Side-chain replacements in an antibody against a molybdopterin synthase sulfur carrier subunit

The surface that this antibody covered was a patch of mostly hydrophobic strands, bordered by loops bearing aromatic, polar and acidic side chains. It belonged to the molybdopterin synthase sulfur carrier subunit from Planctomycetia. Every structure and binding effect described here was a computational prediction, not a measurement.

The target sequence was: MTLTVLLFARAKELVQRDAVSVILPPSATVGDLRSRLAAEFPQLSSLLGVCVIAVNHDFADDSRGLLPSDEIAVIPPVSGG

The starting antibody Fv, with its heavy and light chains, was: VH: QVQLQESGPGLVKPSETLSLTCTVSGFSVTDYHLHWVRQAPGKGLEWLGVIPGGESTDYNTPFTSRLTISVDTSKNQFSLKLSSVTAADTAVYYCARTNSFQFDHWGQGTLVTVSS VL: EIVLTQSPDFQSVTPKEKVTITCRASQSVYGLLHWYQQKPDQSPKLLIKHASTLVSGIPSRFSGSGSGTDFTLTINSLEAEDAATYYCQQGLHRPLTFGQGTKLEIK

Predicted complex (target, then binder):
Amino acid sequence: MTLTVLLFARAKELVQRDAVSVILPPSATVGDLRSRLAAEFPQLSSLLGVCVIAVNHDFADDSRGLLPSDEIAVIPPVSGG
Amino acid sequence: QVQLQESGPGLVKPSETLSLTCTVSGFSVTDYHLHWVRQAPGKGLEWLGVIPGGESTDYNTPFTSRLTISVDTSKNQFSLKLSSVTAADTAVYYCARTNSFQFDHWGQGTLVTVSS
Amino acid sequence: EIVLTQSPDFQSVTPKEKVTITCRASQSVYGLLHWYQQKPDQSPKLLIKHASTLVSGIPSRFSGSGSGTDFTLTINSLEAEDAATYYCQQGLHRPLTFGQGTKLEIK
Repeated sequence: MTLTVLLFARAKELVQRDAVSVILPPSATVGDLRSRLAAEFPQLSSLLGVCVIAVNHDFADDSRGLLPSDEIAVIPPVSGG
Repeated sequence: QVQLQESGPGLVKPSETLSLTCTVSGFSVTDYHLHWVRQAPGKGLEWLGVIPGGESTDYNTPFTSRLTISVDTSKNQFSLKLSSVTAADTAVYYCARTNSFQFDHWGQGTLVTVSS
Repeated sequence: EIVLTQSPDFQSVTPKEKVTITCRASQSVYGLLHWYQQKPDQSPKLLIKHASTLVSGIPSRFSGSGSGTDFTLTINSLEAEDAATYYCQQGLHRPLTFGQGTKLEIK
């Protein structure tokens, strides 16, 4: 399945795009997405460990299963710290 | 191109059920999250609920007992039923699509008046 | 529920002037804040997505800024066709919510 993932703040800066597409197997989880993004975009790997991932207008745990129609965003920690 | 169009009766009697259909073209109803949003005359926008492509529906809290959103994949349509309507349900009703957390396409809207 | 409060509720503006509309969220929505334009008897039209990204086909006089709880829509040189009501909307948490709206009129 192909997923479109929004990037904000530092993640957007490191990739130089506001969204990316990734391909994952059916039944992949948010954790699988996090690993795939780190592999495909090595410049994100350390940042991804501290990002929150939003799925379908809610924050999601790494165990959350993904569907092809899911709306996904990678949200780095707020600046100021 | 991407289009959404609402249809249904413009006048509904109090206590009856408001029923609307949104016909979608340019994409499949299973590929995006589809929403109903309404706007009472002279008022702001109010989100009613969503049917995510193939997942369970979710409704705004005040409507959980009265609202049903459903999809017909064979007709590429989704619909709204709001039971036990009152004059407070008089509004323009929009169907709309989200993409990446924002409403990128809206129907034209249809006015539904609840009156005796 | 995340409450969005816009300011001002109404503004009468001379053409060519700069207009600033603000939106404050009751809790952080990060960058998932969007701006819509609605003219009388029309559906809302998306102007700015994700706080600051201008939607294709929208004039460059529109811009958005902000993150977290404080956001701004700017119209740098107002044109007559910009007379409309403007809404902010957060997409982070259900229920999805809109600001109360800001109505702009031309003097």

Residues were numbered sequentially along each chain, not by an antibody scheme, and those called heavy or light belong to the binder. At the start, heavy Phe101 lay against the target's strands, light CDR-L3 followed the target loop from His57 to Phe59, and light Leu32 and His50 met target Phe8. Each mutant was built on the running best and compared with it.

When isoleucine was introduced in place of light Leu96, predicted binding stayed about the same. In CDR-L3, the leucine had rested against target His57, and the isoleucine did likewise. The two isomers apparently offered that ring much the same hydrocarbon surface. The starting design remained the running best.

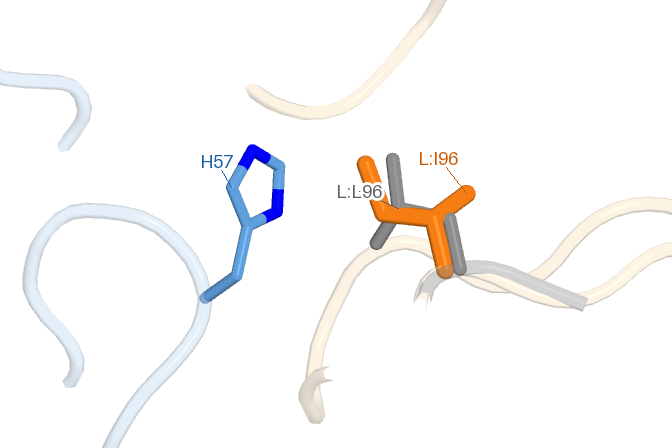
Isoleucine in place of light Leu96 beside target His57, with the old side chain gray, the new one orange and the target blue. Each close-up shows one of several predicted models, with close polar atoms joined by dashes; the text goes by what most predictions agree on, which may be fewer bonds.

Carrying histidine in place of heavy Phe101, the modelled complex appeared less stable than the running best. From CDR-H3, the phenylalanine had touched target Leu6, Ala54, His57, Glu71, Ile72 and Ala73, and its backbone had hydrogen-bonded to Glu71. The mutant could not be placed reliably, but a smaller, more polar ring was presumably a poorer match for this largely nonpolar site. Phenylalanine stayed.

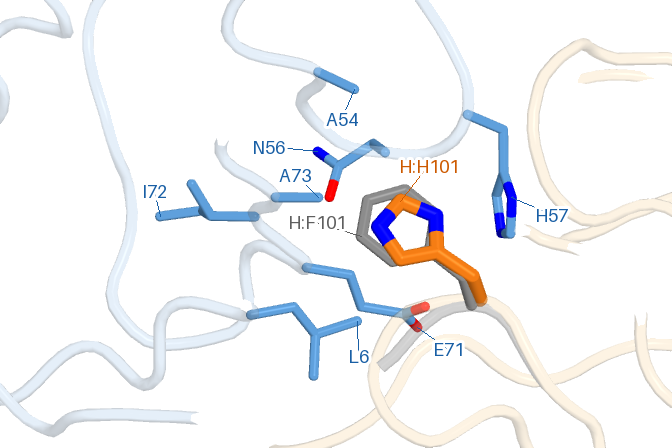
Histidine in place of heavy Phe101, laid onto the earlier design's pose among target Leu6, Ala54, His57 and Ala73.

Incorporating glutamine in place of heavy Glu55 did not appreciably alter predicted affinity. This CDR-H2 glutamate had leaned on target Leu67, close to the like charge of target Asp70. Glutamine removed the charge but only grazed Leu67, so eased repulsion and lost packing may have cancelled out. It was not kept.

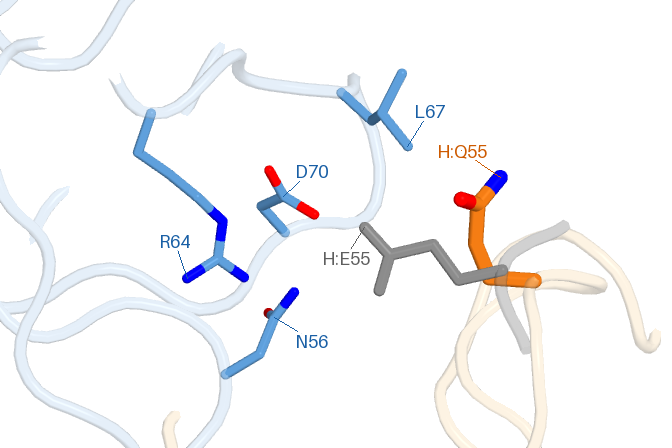
Glutamine in place of heavy Glu55, with target Asn56, Arg64, Leu67 and Asp70.

As for arginine in place of light Leu92, it left computed affinity about where it was. Both side chains lay against target Phe59, arginine perhaps using its aliphatic stem. Backbone hydrogen bonds from light position 92 to target Asp58 and from light Arg94 to target His57 disappeared, while light His93 traded its Phe59 contact for a hydrogen bond to Asp58. The reshuffle brought no evident gain, and leucine stayed.

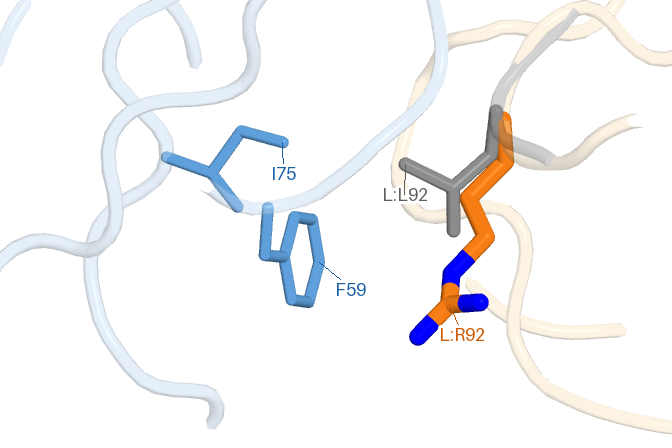
Arginine in place of light Leu92, with target Phe59 and Ile75.

When the binder took tyrosine in place of light Arg94, the complex was predicted to form far less readily. This CDR-L3 arginine had lain along target His57, and their backbones had shared a hydrogen bond. No dependable structure emerged for the mutant, so I can only suggest that a rigid ring fitted poorly where a flexible, positive chain had been. The replacement was dropped.

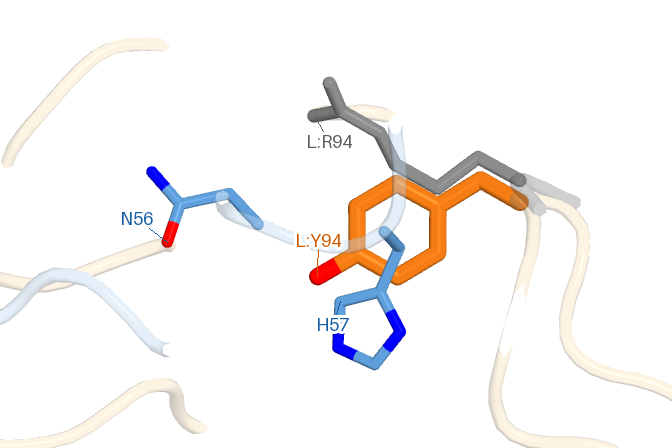
Tyrosine in place of light Arg94, with target Asn56 and His57.

With lysine introduced in place of heavy Phe101, binding was expected to weaken greatly. The mutant's position on the target was uncertain. The likely costs were losing the ring that had covered target Leu6, Ala54 and Ala73, and bringing a charge into a site where it would have to shed water. Phenylalanine again stayed.

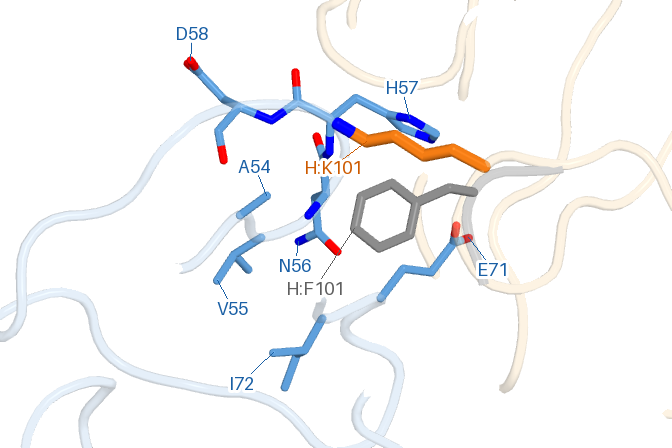
Lysine in place of heavy Phe101, laid onto the earlier design's pose near target Ala54, His57, Asp58 and Glu71.

Carrying lysine in place of light Arg94, the modelled complex appeared more stable than the running best. Lysine preserved both the contact and the backbone hydrogen bond with target His57, and added a salt bridge to target Asp58, although light Leu92 lost its backbone bond to that aspartate. Since the charge was unchanged, the shorter, slimmer side chain probably just placed it better. This mutant became the running best.

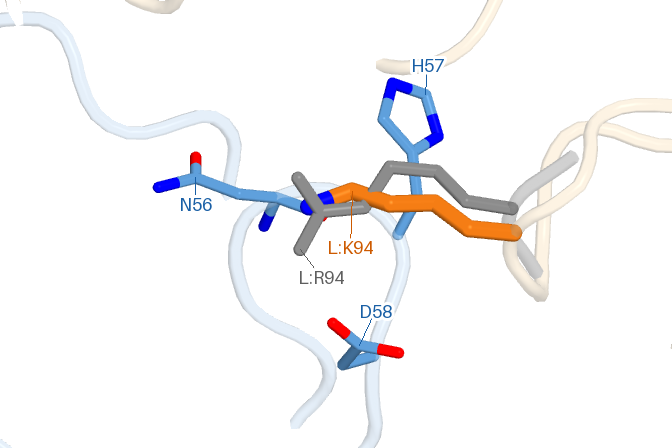
Lysine in place of light Arg94, with target Asn56, His57 and Asp58.

Incorporating isoleucine in place of light Leu92 made little difference to predicted affinity. Each side chain in turn sat against target Phe59, whose ring seemed indifferent to where its aliphatic partner branched. The running best was unchanged.

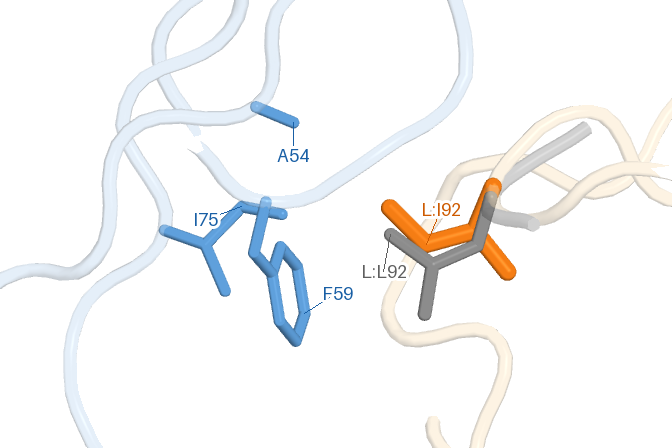
Isoleucine in place of light Leu92, with target Ala54, Phe59 and Ile75.

As for tyrosine in place of heavy Phe101 together with glutamine in place of light Leu92, the pair sharply weakened computed affinity. The old residues had met the target's strands and target Phe59, respectively, and the new contacts could not be established. Both replacements brought polar groups to hydrophobic contacts, which may have been costly, but neither was tried alone, so the blame could not be divided. Neither was kept.

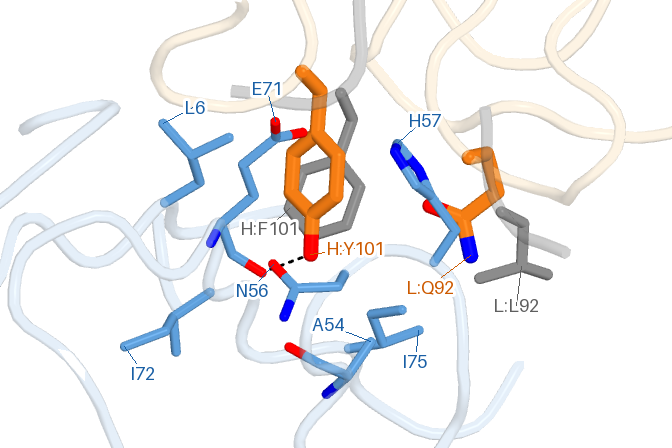
Tyrosine in place of heavy Phe101 and glutamine in place of light Leu92, with target Leu6, Ala54, His57 and Ile75.

When the binder took glutamate in place of light Gly31, the complex was predicted to form more readily. With no side chain, this CDR-L1 glycine had only brushed target Phe8. Glutamate lay against that ring, hydrogen-bonded to the backbone of target Ala9 and formed a salt bridge with Lys12 on a target helix. Both its parts seemed useful, the carbon stem for the ring and the carboxylate for the polar partners. It joined light Lys94 in the running best.

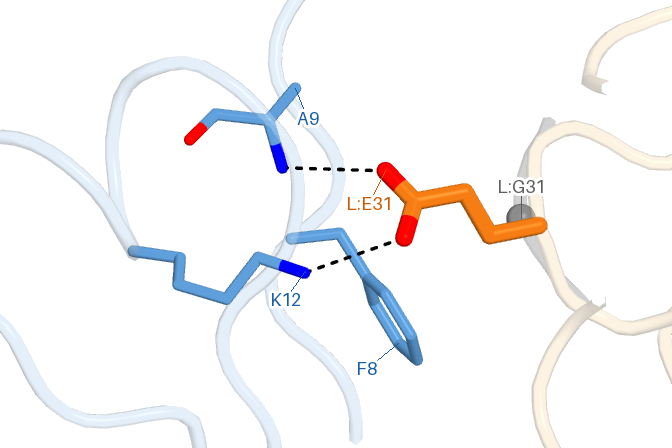
Glutamate in place of light Gly31, with target Phe8, Ala9 and Lys12.

When glutamate was introduced in place of heavy Pro52, along with isoleucine in place of light Leu92, predicted binding improved. The CDR-H2 proline had made no lasting contact, whereas glutamate reached target Asn56. The isoleucine simply maintained the contact with target Phe59. Elsewhere, heavy His33 gained a hydrogen bond to target Glu71, and light Lys94 gained one to the backbone of target Asn56. Because the isoleucine alone had been neutral in an earlier background, the glutamate was the likelier source of the gain, perhaps by settling its neighbours. Both were carried forward.

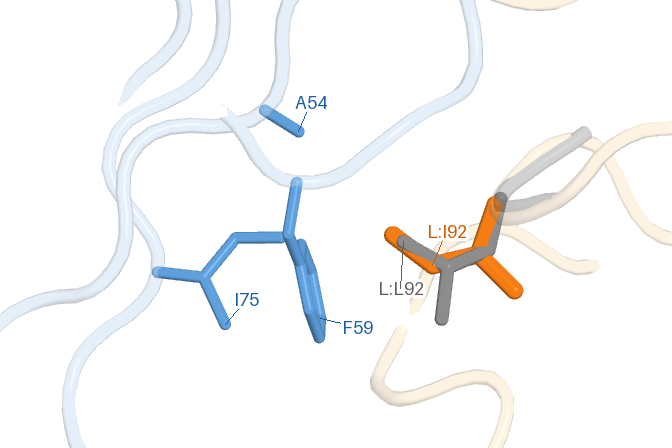
Isoleucine in place of light Leu92, shown beside target Ala54, Phe59 and Ile75.

Carrying glutamine in place of heavy Thr30, the modelled complex appeared about as stable as the running best. Threonine and glutamine alike only skimmed target Ser69, so this CDR-H1 position was probably too peripheral for the extra length to matter. Threonine stayed.

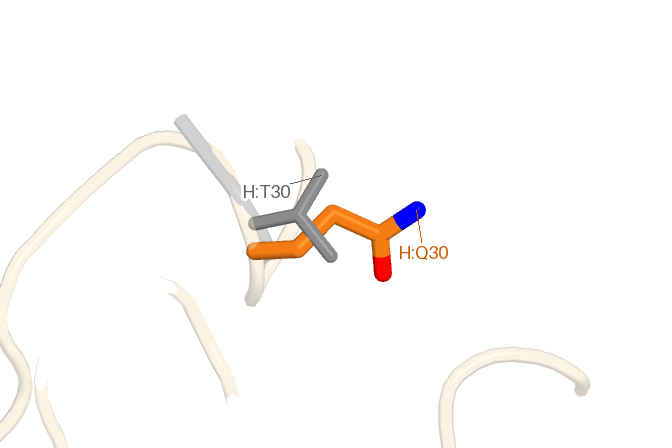
Glutamine in place of heavy Thr30, with no target residue near enough to be drawn.

Incorporating glutamate in place of heavy Thr98 and tyrosine in place of light Leu32 greatly reduced predicted affinity. The CDR-H3 threonine had hydrogen-bonded to target Glu71, and the CDR-L1 leucine had nestled against target Phe8. The mutant gave no trustworthy arrangement to inspect. The new carboxylate may have repelled Glu71, the tyrosine may have crowded Phe8, or both. The pair was set aside.

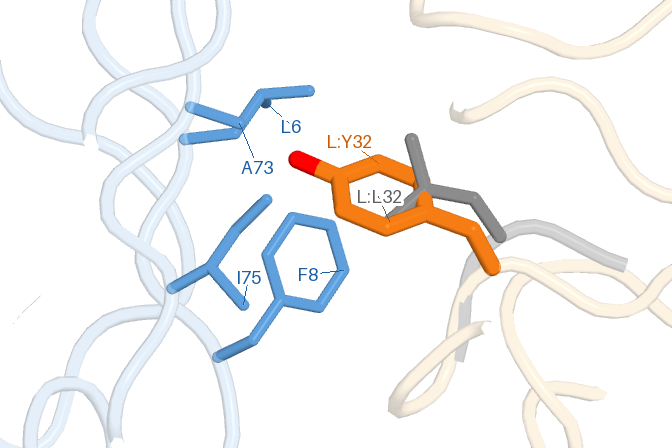
Tyrosine in place of light Leu32, with target Leu6, Phe8, Ala73 and Ile75.

As for serine in place of light Gly91 combined with phenylalanine in place of light His93, these improved computed affinity. Serine kept the hydrogen bond from its backbone to target His57, phenylalanine took over histidine's contact with target Phe59, and heavy His33 gained packing against target Ser69. Such similar contacts did not really explain the gain. A less polar ring may have suited Phe59, or serine may have stiffened CDR-L3, but neither was tested separately. Both entered the running best.

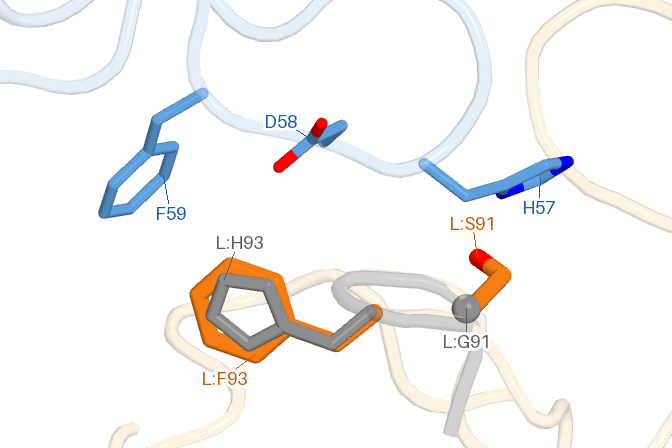
Phenylalanine in place of light His93 and serine in place of light Gly91, with target His57, Asp58 and Phe59.

When the binder took valine in place of heavy Phe101 and alanine in place of light Lys94, the complex was predicted to form far less readily. The phenylalanine had spanned the target's strands, while the lysine had engaged target Asn56 and His57. Shortening both plausibly removed much of that contact surface, although the mutant could not be positioned with any certainty and the separate costs were unknown. Neither replacement was retained.

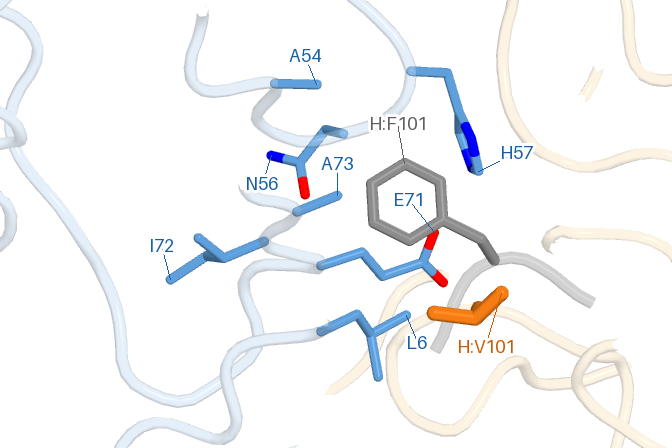
Valine in place of heavy Phe101, with target Leu6, Ala54, His57, Ile72 and Ala73.

With asparagine introduced in place of heavy His33, binding was expected to stay about the same. This CDR-H1 histidine had touched target Asn56, Ser69 and Glu71, hydrogen-bonding to Glu71 and to the Ser69 backbone. Asparagine gave up the packing but hydrogen-bonded to Asn56 and Glu71, and the backbone of heavy Ser100 gained a bond to Glu71 as well. One polar network seemed to substitute for another, and histidine stayed.

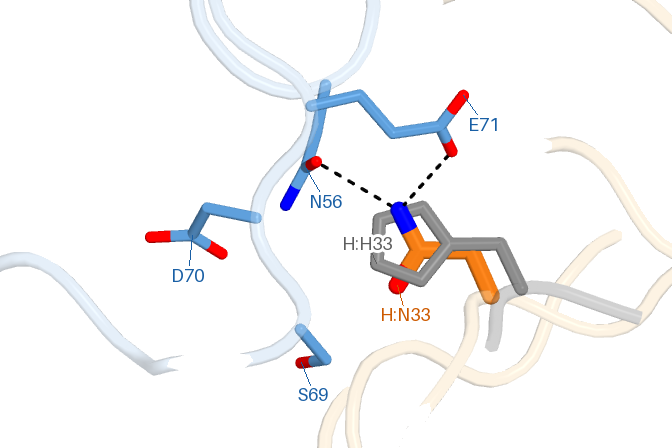
Asparagine in place of heavy His33, with target Asn56, Ser69, Asp70 and Glu71.

Carrying leucine in place of heavy Thr98 and histidine in place of light Ile92, the modelled complex appeared far less stable than the running best. Leucine touched target Glu71 but could not supply threonine's hydrogen bond, while histidine still met target Phe59. Heavy His33 lost its bond to Glu71 and its packing against target Ser69, and heavy Phe101 lost target Ala54. A new backbone bond from heavy Ser100 to Glu71 and a contact between light Phe93 and target Asp58 evidently did not compensate. Depriving Glu71 of side-chain partners was a plausible cause, though the new histidine may have contributed. Both were discarded.

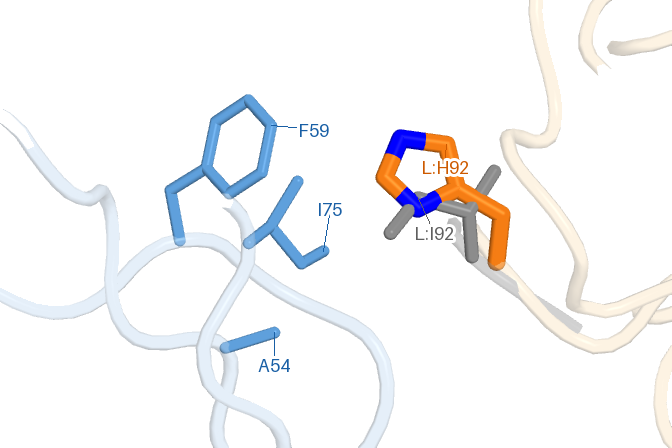
Histidine in place of light Ile92, with target Ala54, Phe59 and Ile75.

The best design overall therefore carried heavy Glu52 with light Glu31, Ser91, Ile92, Phe93 and Lys94, and it was predicted to bind far better than the start.

Its sequence was: VH: QVQLQESGPGLVKPSETLSLTCTVSGFSVTDYHLHWVRQAPGKGLEWLGVIEGGESTDYNTPFTSRLTISVDTSKNQFSLKLSSVTAADTAVYYCARTNSFQFDHWGQGTLVTVSS VL: EIVLTQSPDFQSVTPKEKVTITCRASQSVYELLHWYQQKPDQSPKLLIKHASTLVSGIPSRFSGSGSGTDFTLTINSLEAEDAATYYCQQSIFKPLTFGQGTKLEIK

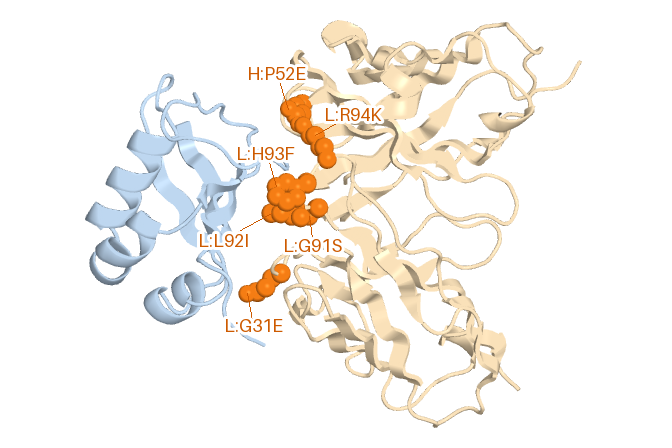
The whole final complex, with the target pale blue, the binder pale orange and the side chains that differ from the start as orange spheres.

So what did this target want from a binder? At the centre, the predictions favored phenylalanine at heavy 101, set against the hydrophobic strands. Beside it, they favored hydrogen-bonding partners for target Glu71, namely threonine at heavy 98 and either histidine or asparagine at heavy 33. Glutamate at heavy 52 probably helped by reaching target Asn56.

On the light chain, the predictions favored glutamate at 31, facing target Lys12, and lysine at 94, along target Asn56 and His57. That lysine's salt bridge to target Asp58 did not persist in the final model, so its fit may have mattered as much as its charge. Target Phe59 was well served by nonpolar company, from light Tyr30, leucine or isoleucine at light 92, and light Phe93, which was favored jointly with light Ser91. Light 92 also tolerated arginine, and the modest replacements at light 96, heavy 30 and heavy 55 changed little.

The predictions argued most directly against histidine or lysine at heavy 101 and tyrosine at light 94. With less certainty, because these came in pairs, they also argued against tyrosine or valine at heavy 101, glutamate or leucine at heavy 98, tyrosine at light 32, glutamine or histidine at light 92, and alanine at light 94. The pattern they favored was a nonpolar aromatic centre, with polar and charged side chains placed where the target offered them a partner.